Designing a minibinder against a PadR family transcription regulator

The target, a PadR N-terminal domain-containing protein: MTDKDLYCGLIRLHILHHAAKESVFGLGLIEELRHHGYEMSPGTLYPMLHGLEKKGYLSSHSERTGRRGRRVYDITEAGRGALINARTKVRELFGELIEGH

The starting binder, 84 residues long: SNEIKEKIEKAYDDLMEALEEKNHEEFEKQLQILLDLFSEVDPEIGAEFDKYKNILIDPDASEREFVDALDEAQDIIFDYLDSQ

The predicted pose of the binder on its target:
Amino acid sequence: MTDKDLYCGLIRLHILHHAAKESVFGLGLIEELRHHGYEMSPGTLYPMLHGLEKKGYLSSHSERTGRRGRRVYDITEAGRGALINARTKVRELFGELIEGH
Amino acid sequence: SNEIKEKIEKAYDDLMEALEEKNHEEFEKQLQILLDLFSEVDPEIGAEFDKYKNILIDPDASEREFVDALDEAQDIIFDYLDSQ
């Protein structure tokens, strides 16, 4: 485990970003976040999803295909607002860390 | 009723906390609490939950098997909570 404490805020923003485009689910998010270079496991992701739902940024429902169900998450209005507010902070951080501002 | 609903909500919160903390003993304990609660509600729901609990505590389960079982266990939990 190399990135939980340092990158948890970035991971949550990734989750909200993807949820704003389409419904998301646990295994798909694990694979997506790994594609972005994060070490990700169910033990890291599922508690984050639970926490985001408790804060009101995500909502979830069951989606069944045949005999298999999965918990699917959608961004809420509050989640969209949080993401918009975070964009300004991300832009400022990018300027400082990457562009030397 | 409301008392059972509240116990399930608390056990689920504690389950997620145990998962985050990698506390295997507490994780299994909360799964057992949930199993006992569901078995009191409906033995068939309890039997289904027990199937997923056994996968979730199996050290040889693959990540895909673990995630699938966790999703199914969550479905049982939320189906009950939403119906109350």
């Amino acid at each position: 485990m190399t990135d939980k404490d340092l990158y948890c805020g970035l991971i949550r923003l990734h989750i909200l970003h993807h949820a704003a485009k389409e419904s998301v689910f646990g295994l798909g998010l694990i694979e997506e976040l790994r594609h972005h270079g994060y070490e990700m496991s169910p033990g890291t992701l599922y508690p984050m999803l639970h926490g985001l739902e408790k804060k009101g940024y995500l909502s979830s429902h069951s989606e069944r295909t045949g005999r298999r169900g999965r918990r699917v998450y959608d961004i809420t209005e509050a989640g969209r607002g949080a993401l918009i507010n975070a964009r300004t902070k991300v832009r400022e951080l990018f300027g400082e860390l990457i562009e030397g501002h | 009723s409301n008392e059972i609903k509240e116990k399930i909500e608390k056990a689920y919160d504690d389950l997620m906390e145990a998962l985050e903390e990698k506390n295997h003993e507490e994780f299994e304990k909360q799964l057992q609490i949930l199993l006992d609660l569901f078995s009191e509600v409906d033995p068939e729901i309890g039997a289904e939950f027990d199937k997923y609990k056994n996968i979730l505590i199996d050290p040889d389960a693959s990540e895909r098997e673990f995630v699938d079982a966790l999703d199914e266990a969550q479905d049982i939990i939320f189906d009950y909570l939403d119906s109350q």

The site had two parts. Target helices presented a packing surface of P42, G43, Y46, P47 and H50, while target strands offered S62 and the arginines R64, R68, R70 and R71. The binder met the site with helices 1 and 4. Nothing was assayed: all structures and effects on binding were computed. Each mutant was made from the current lead, meaning the best design so far.

1. The first mutant combined D71T and D79V in helix 4. D71 had hydrogen-bonded to target Y46 and rested against R70, while D79 only grazed target S62. According to the prediction, the mutant bound worse than the starting design. T71 kept only the R70 contact, V79 found no steady partner, and binder D68 lost its salt bridge to target R68. The missing polar contacts were a plausible cause, though the two swaps were not separated here.

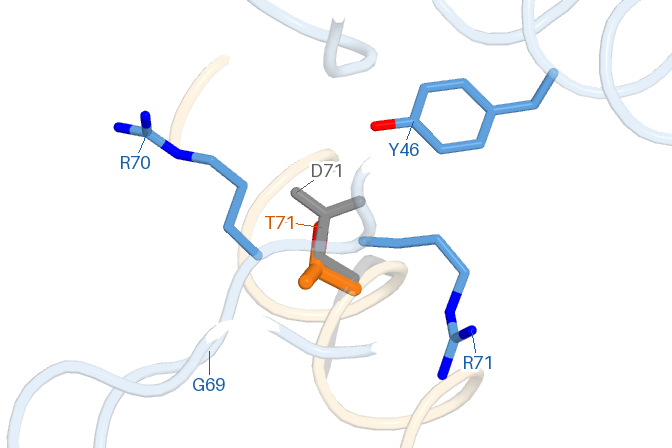
D71T, with the old side chain in gray, the new one in orange, and target Y46, G69, R70 and R71 in blue. Only one of the repeated predictions is pictured each time, with dashes for its possible hydrogen bonds; some don't hold up in repeat predictions, and the text doesn't count them.

2. Q74D shortened a helix 4 glutamine that lay against target Y46. The swap was worth a look because it impaired predicted binding. D74 scarcely reached target Y46 and R71, so the short, charged side chain probably gave up packing without replacing it.

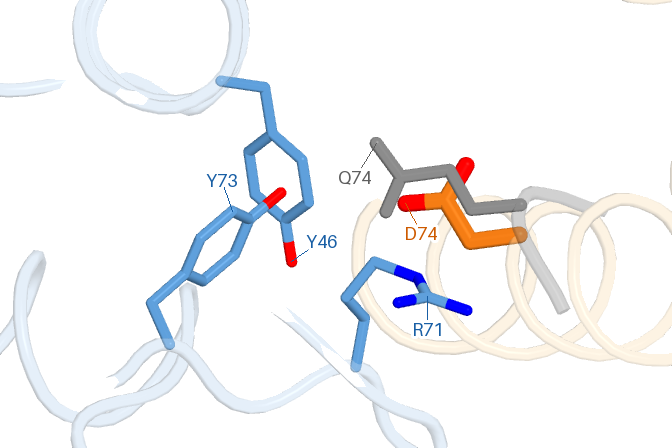
Q74D beside target Y46, R71 and Y73.

3. L70F replaced a helix 4 leucine that also leaned on target Y46. Its predicted status was affinity retained, and the current lead stood. F70 met the same tyrosine, suggesting room for a ring but no reward for one.

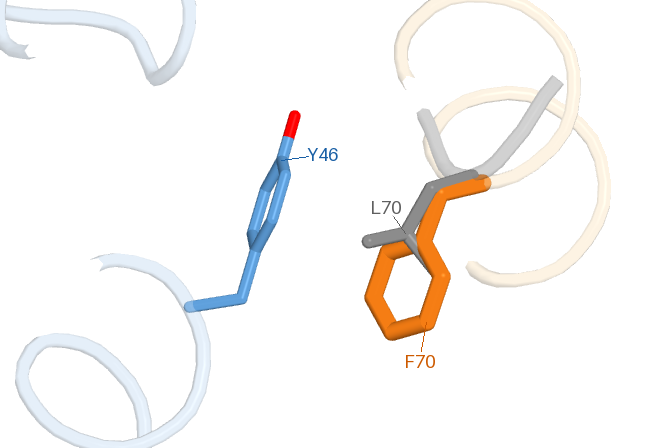
L70F next to target Y46.

4. E20H in helix 1 came with D71N. E20 had touched target P47 and formed a salt bridge with K4, and D71 had contacted target Y46 and R70. Benchmarked against the current lead, the mutant ranked lower for predicted binding. H20 kept only P47, while N71 kept the Y46 hydrogen bond but left R70. Removing two negative charges near basic target residues may have been the cost.

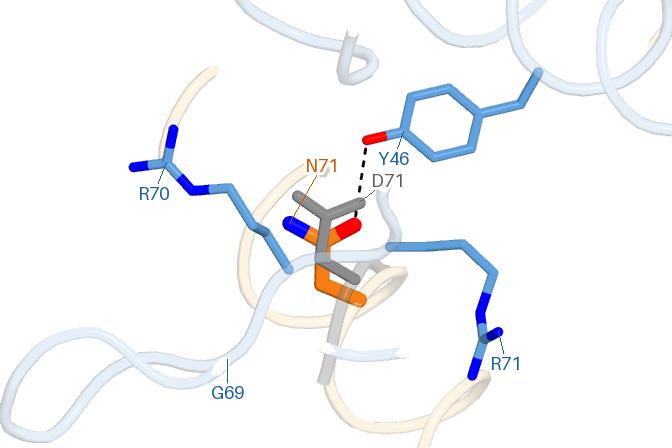
D71N among target Y46, G69, R70 and R71.

5. F78Y added a hydroxyl to a helix 4 ring that lay against target R71. Given this swap, the binder was expected to bind better, and the mutant became the current lead. Y78 kept R71 while touching and hydrogen-bonding to target E53. Binder D13 also gained packing against target K54, as did binder D71 against target Y46. The hydroxyl likely helped by adding a polar partner without sacrificing the ring's contact.

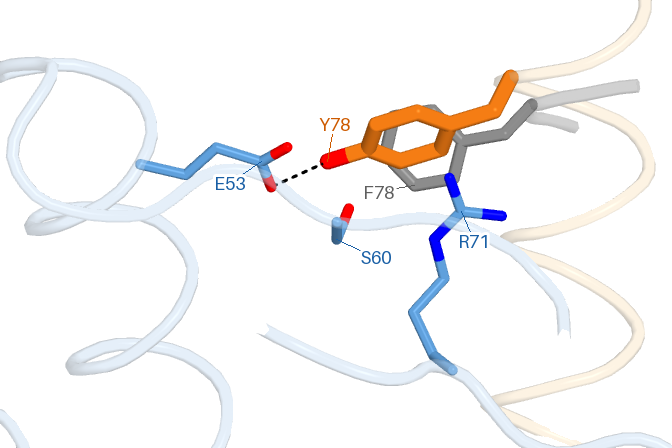
F78Y with target E53, S60 and R71.

6. L70M and D75N were made together in helix 4. L70 had touched target Y46, while D75 had hydrogen-bonded to target S62 and formed salt bridges with target R64 and R71. The prediction had this mutant binding better than the current lead, so both swaps were carried forward with F78Y. M70 stayed on Y46, and N75 packed against S62 and hydrogen-bonded to R71. Binder E72 gained packing against target G69, while D71 lost its packing against Y46. Flexible methionine or neutral asparagine may have fitted better, but neither could be credited alone, and the contacts did not explain a gain despite two lost salt bridges.

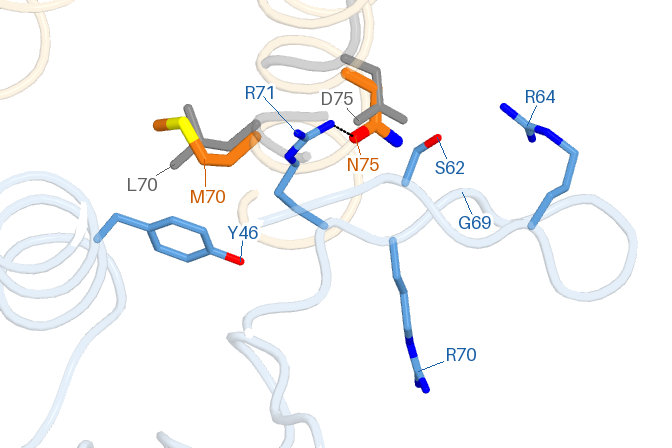
D75N and L70M with target Y46, S62, R64 and R71.

7. D71I put a branched hydrocarbon in place of the aspartate that hydrogen-bonded to target Y46 and touched R70 and R71. It deserved attention because it greatly impaired modelled binding. I71 rested on target G69 and R70 without the hydrogen bond. Binder E72 also lost its hold on G69, and N75 its packing against target S62. The aspartate probably supported a whole network of contacts.

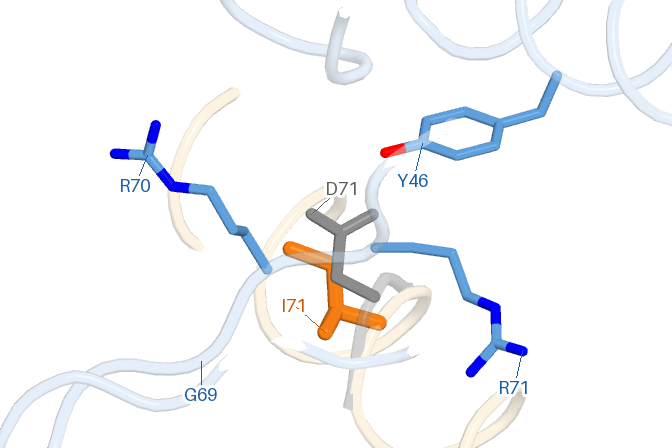
D71I near target Y46, G69, R70 and R71.

8. E20R reversed the charge of a residue that, in the current lead, touched only target P47. Its computed status was affinity essentially unchanged. R20 also lay against P47, which suggested that charge mattered little here.

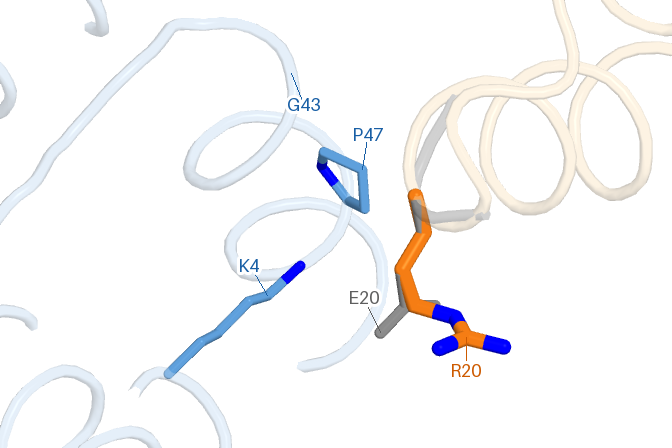
E20R with target K4, G43 and P47.

9. Q74V and Y78L replaced the glutamine on target Y46 and the tyrosine that engaged target E53 and R71. Set against the current lead, the mutant ranked about equally for predicted binding and was not kept. Both new side chains packed against R71, and the E53 bond vanished. New contacts may have compensated: binder M16 reached target P47, N75 hydrogen-bonded to the target R70 backbone, and D79 to target S62.

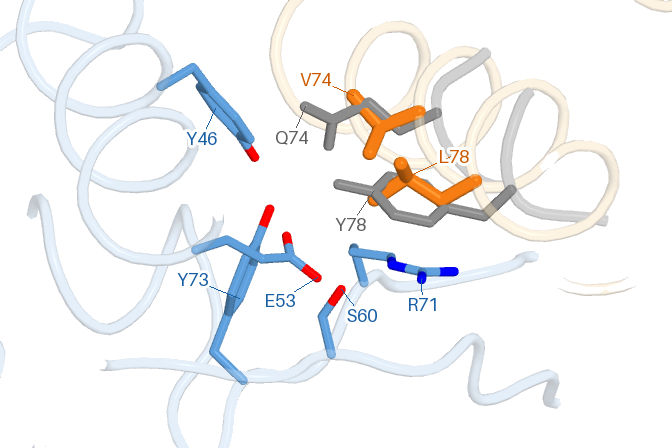
Y78L and Q74V with target Y46, E53, R71 and Y73.

10. D13A trimmed a helix 1 aspartate that had a hydrogen bond to target H50 and a salt bridge to target K54. With this swap, the binder was expected to bind much as before, and the current lead stayed. A13 only brushed H50, while binder N75 gained a hydrogen bond to the target R70 backbone. The lost bonds perhaps contributed little overall, as is common when water competes for polar groups.

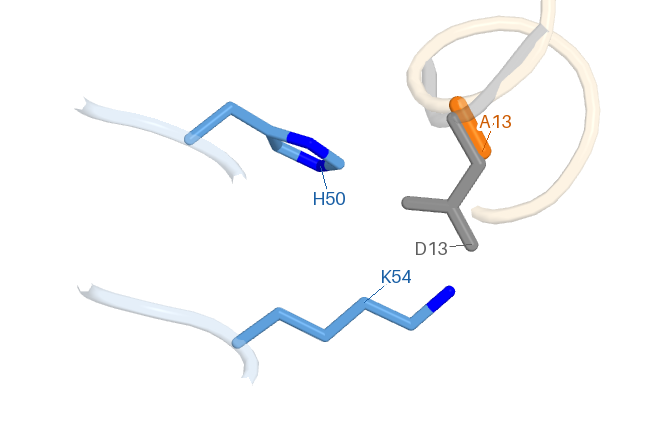
D13A beside target H50 and K54.

11. D71T, now made alone, replaced the aspartate contacting target Y46, R70 and R71. According to the prediction, the mutant bound far worse than the current lead. T71 touched only R70, and binder E72 and N75 again lost their contacts with target G69 and S62, respectively. Threonine's hydroxyl apparently could not stand in for the carboxylate.

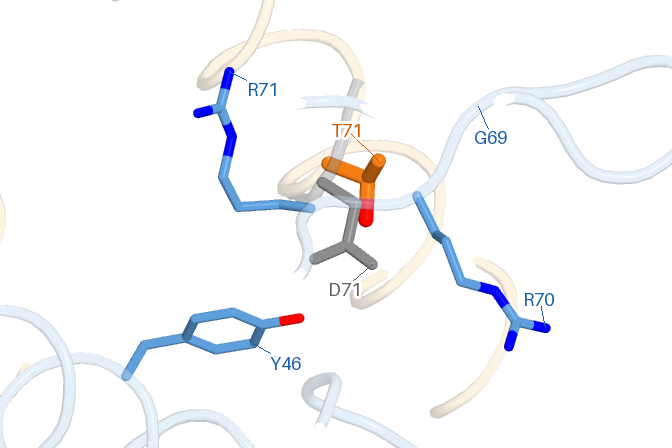
D71T among target Y46, G69, R70 and R71.

12. N75Y enlarged the residue that touched target S62 and hydrogen-bonded to R71. The swap was of interest because it weakened predicted binding. Y75 spread over target S62, R64 and G69 but lost the R71 bond. Packing also lapsed between binder V67, E72 and Y78 and target Y46, G69 and E53, respectively, so the ring may have unseated helix 4.

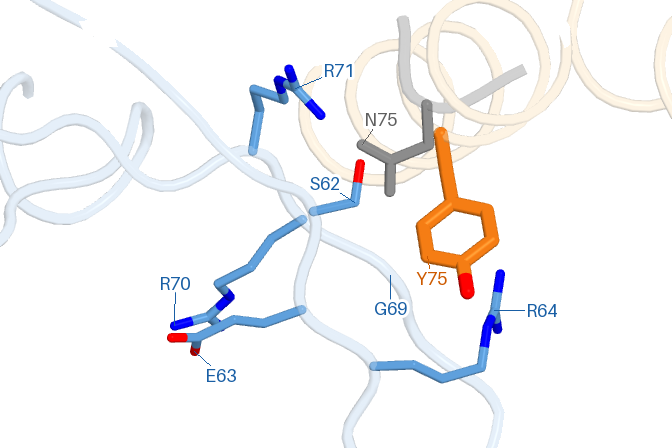
N75Y with target S62, R64, G69 and R71.

13. E20S was paired with D68F in helix 4. E20 had touched target P47, and D68 had formed a salt bridge with target R68. The pair's predicted status was affinity retained, and neither swap was kept. S20 stayed on P47 and F68 lay against R68, where packing possibly substituted for charge pairing.

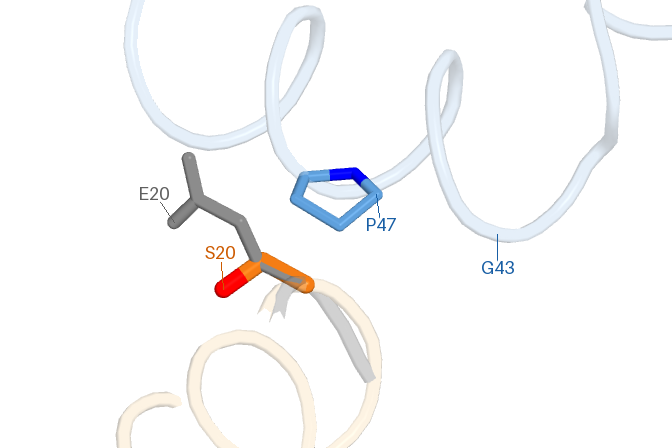
E20S near target G43 and P47.

14. V67I and N75H both altered helix 4. V67 had nestled among target L27, P42 and Y46, and N75 had engaged target S62 and R71. Compared with the current lead, the mutant ranked lower for modelled binding. I67 traded Y46 for target I30, H75 hydrogen-bonded to S62 instead of R71, and binder E72 lost packing against target G69. Extra bulk at either position could have been responsible.

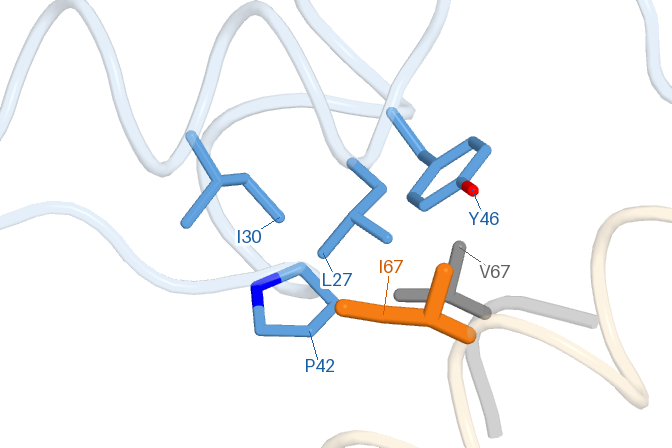
V67I among target L27, I30, P42 and Y46.

15. N54K changed a helix 3 residue with no lasting target contact, and V67A shrank the valine on target L27, P42 and Y46. Given both, the binder was expected to bind about as well, leaving the current lead in place. The new lysine found no partner. A67 lost P42 but kept L27 and Y46, and its backbone hydrogen-bonded to Y46. That bond, with renewed packing of binder D71 against Y46, may have offset the smaller side chain.

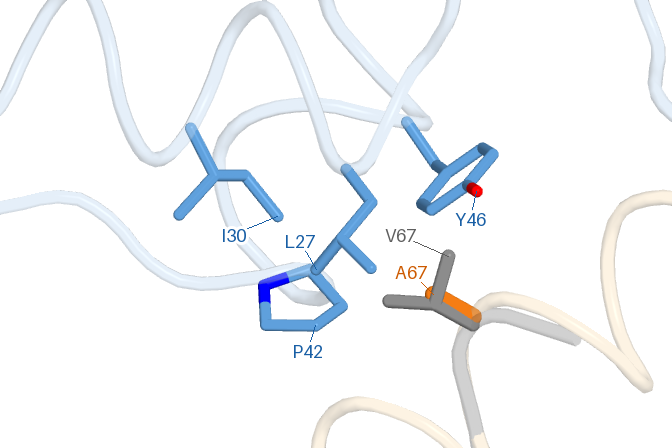
V67A with target L27, I30, P42 and Y46.

16. E20D shortened the glutamate resting on target P47. By the prediction, the mutant bound about the same as the current lead. D20 kept P47 and formed a salt bridge with target K4, a pairing that seemed to add little.

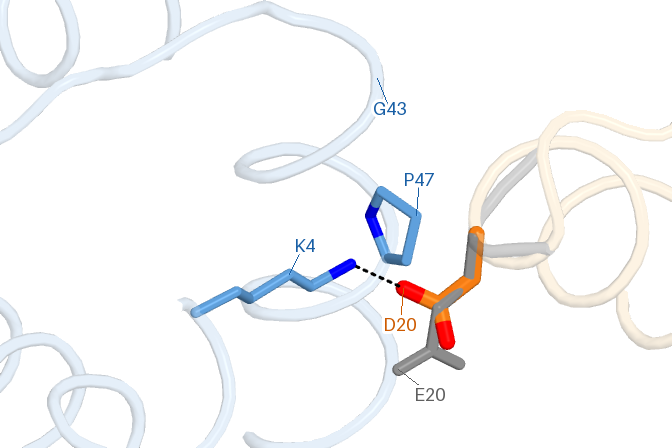
E20D beside target K4, G43 and P47.

17. E20G removed the side chain touching target P47, and Y78Q replaced the ring on target E53 and R71. The pair was worth a look because it hardly moved predicted binding, and the current lead remained. The G20 backbone hydrogen-bonded to target K4, while Q78 kept only R71. Binder D79 gained a salt bridge to R71, and binder M16 and D71 gained packing against target P47 and Y46, perhaps balancing the loss of E53.

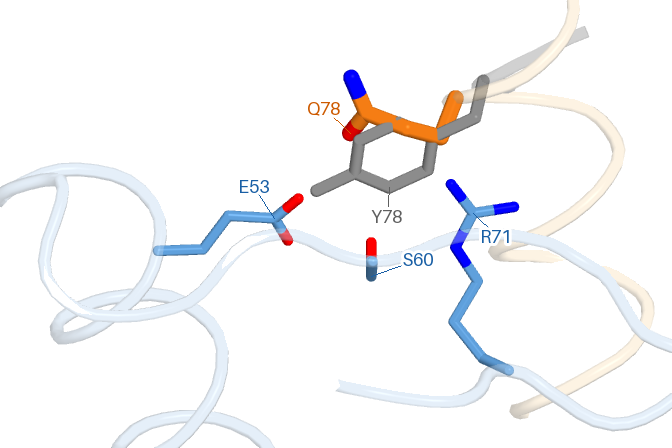
Y78Q with target E53, S60 and R71.

18. E63M and E72L made two helix 4 glutamates hydrophobic. E63 had paired with target R34 and touched P42, while E72 had paired with target R64 and hydrogen-bonded to the G69 backbone. The predicted status was affinity diminished versus the current lead. M63 packed against target I30 and P42, and L72 against G69. Packing apparently did not repay the lost polar bonds, though either swap could have dominated.

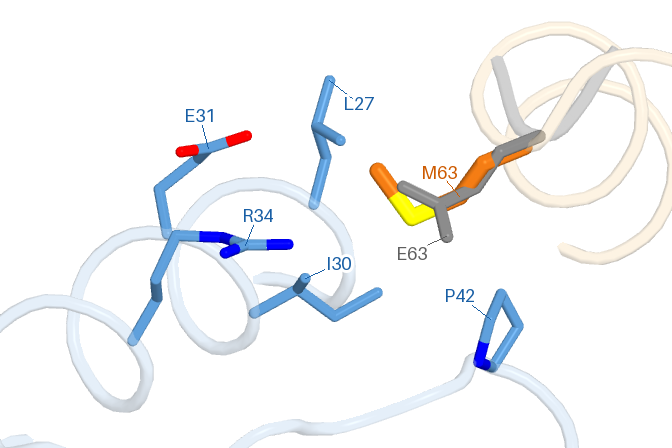
E63M near target L27, I30, R34 and P42.

The best design overall was mutant 6, carrying L70M, D75N and F78Y: SNEIKEKIEKAYDDLMEALEEKNHEEFEKQLQILLDLFSEVDPEIGAEFDKYKNILIDPDASEREFVDAMDEAQNIIYDYLDSQ

It was predicted to bind far better than the start, and its interface was modelled with confidence.

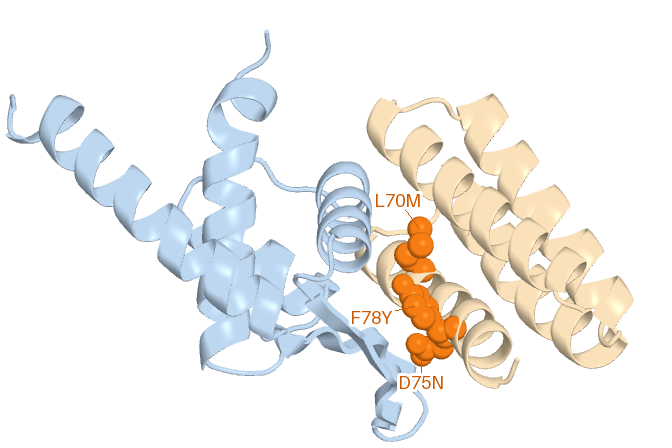
The final complex, with the target pale blue, the binder pale orange, and side chains that differ from the start as orange spheres.

The predictions favored a binder whose helix 4 packed around target Y46 and offered polar groups to the arginine-rich strands. The clearest preference was aspartate at binder position 71, where threonine and isoleucine were each very costly. Methionine at 70 and asparagine at 75 were favored as a pair. Tyrosine beat phenylalanine at 78, although leucine and glutamine were tolerated there alongside other swaps. Paired swaps also supported keeping the glutamates at 63 and 72 and a small hydrophobic residue at 67.

On helix 1, binder Y12, M16 and L19 covered the target's helical surface but were never varied, whereas position 13 accepted alanine and position 20 accepted either charge. The changes to avoid, by these predictions, were replacing D71, putting aspartate at 74 or a bulky ring at 75, and making both 63 and 72 hydrophobic.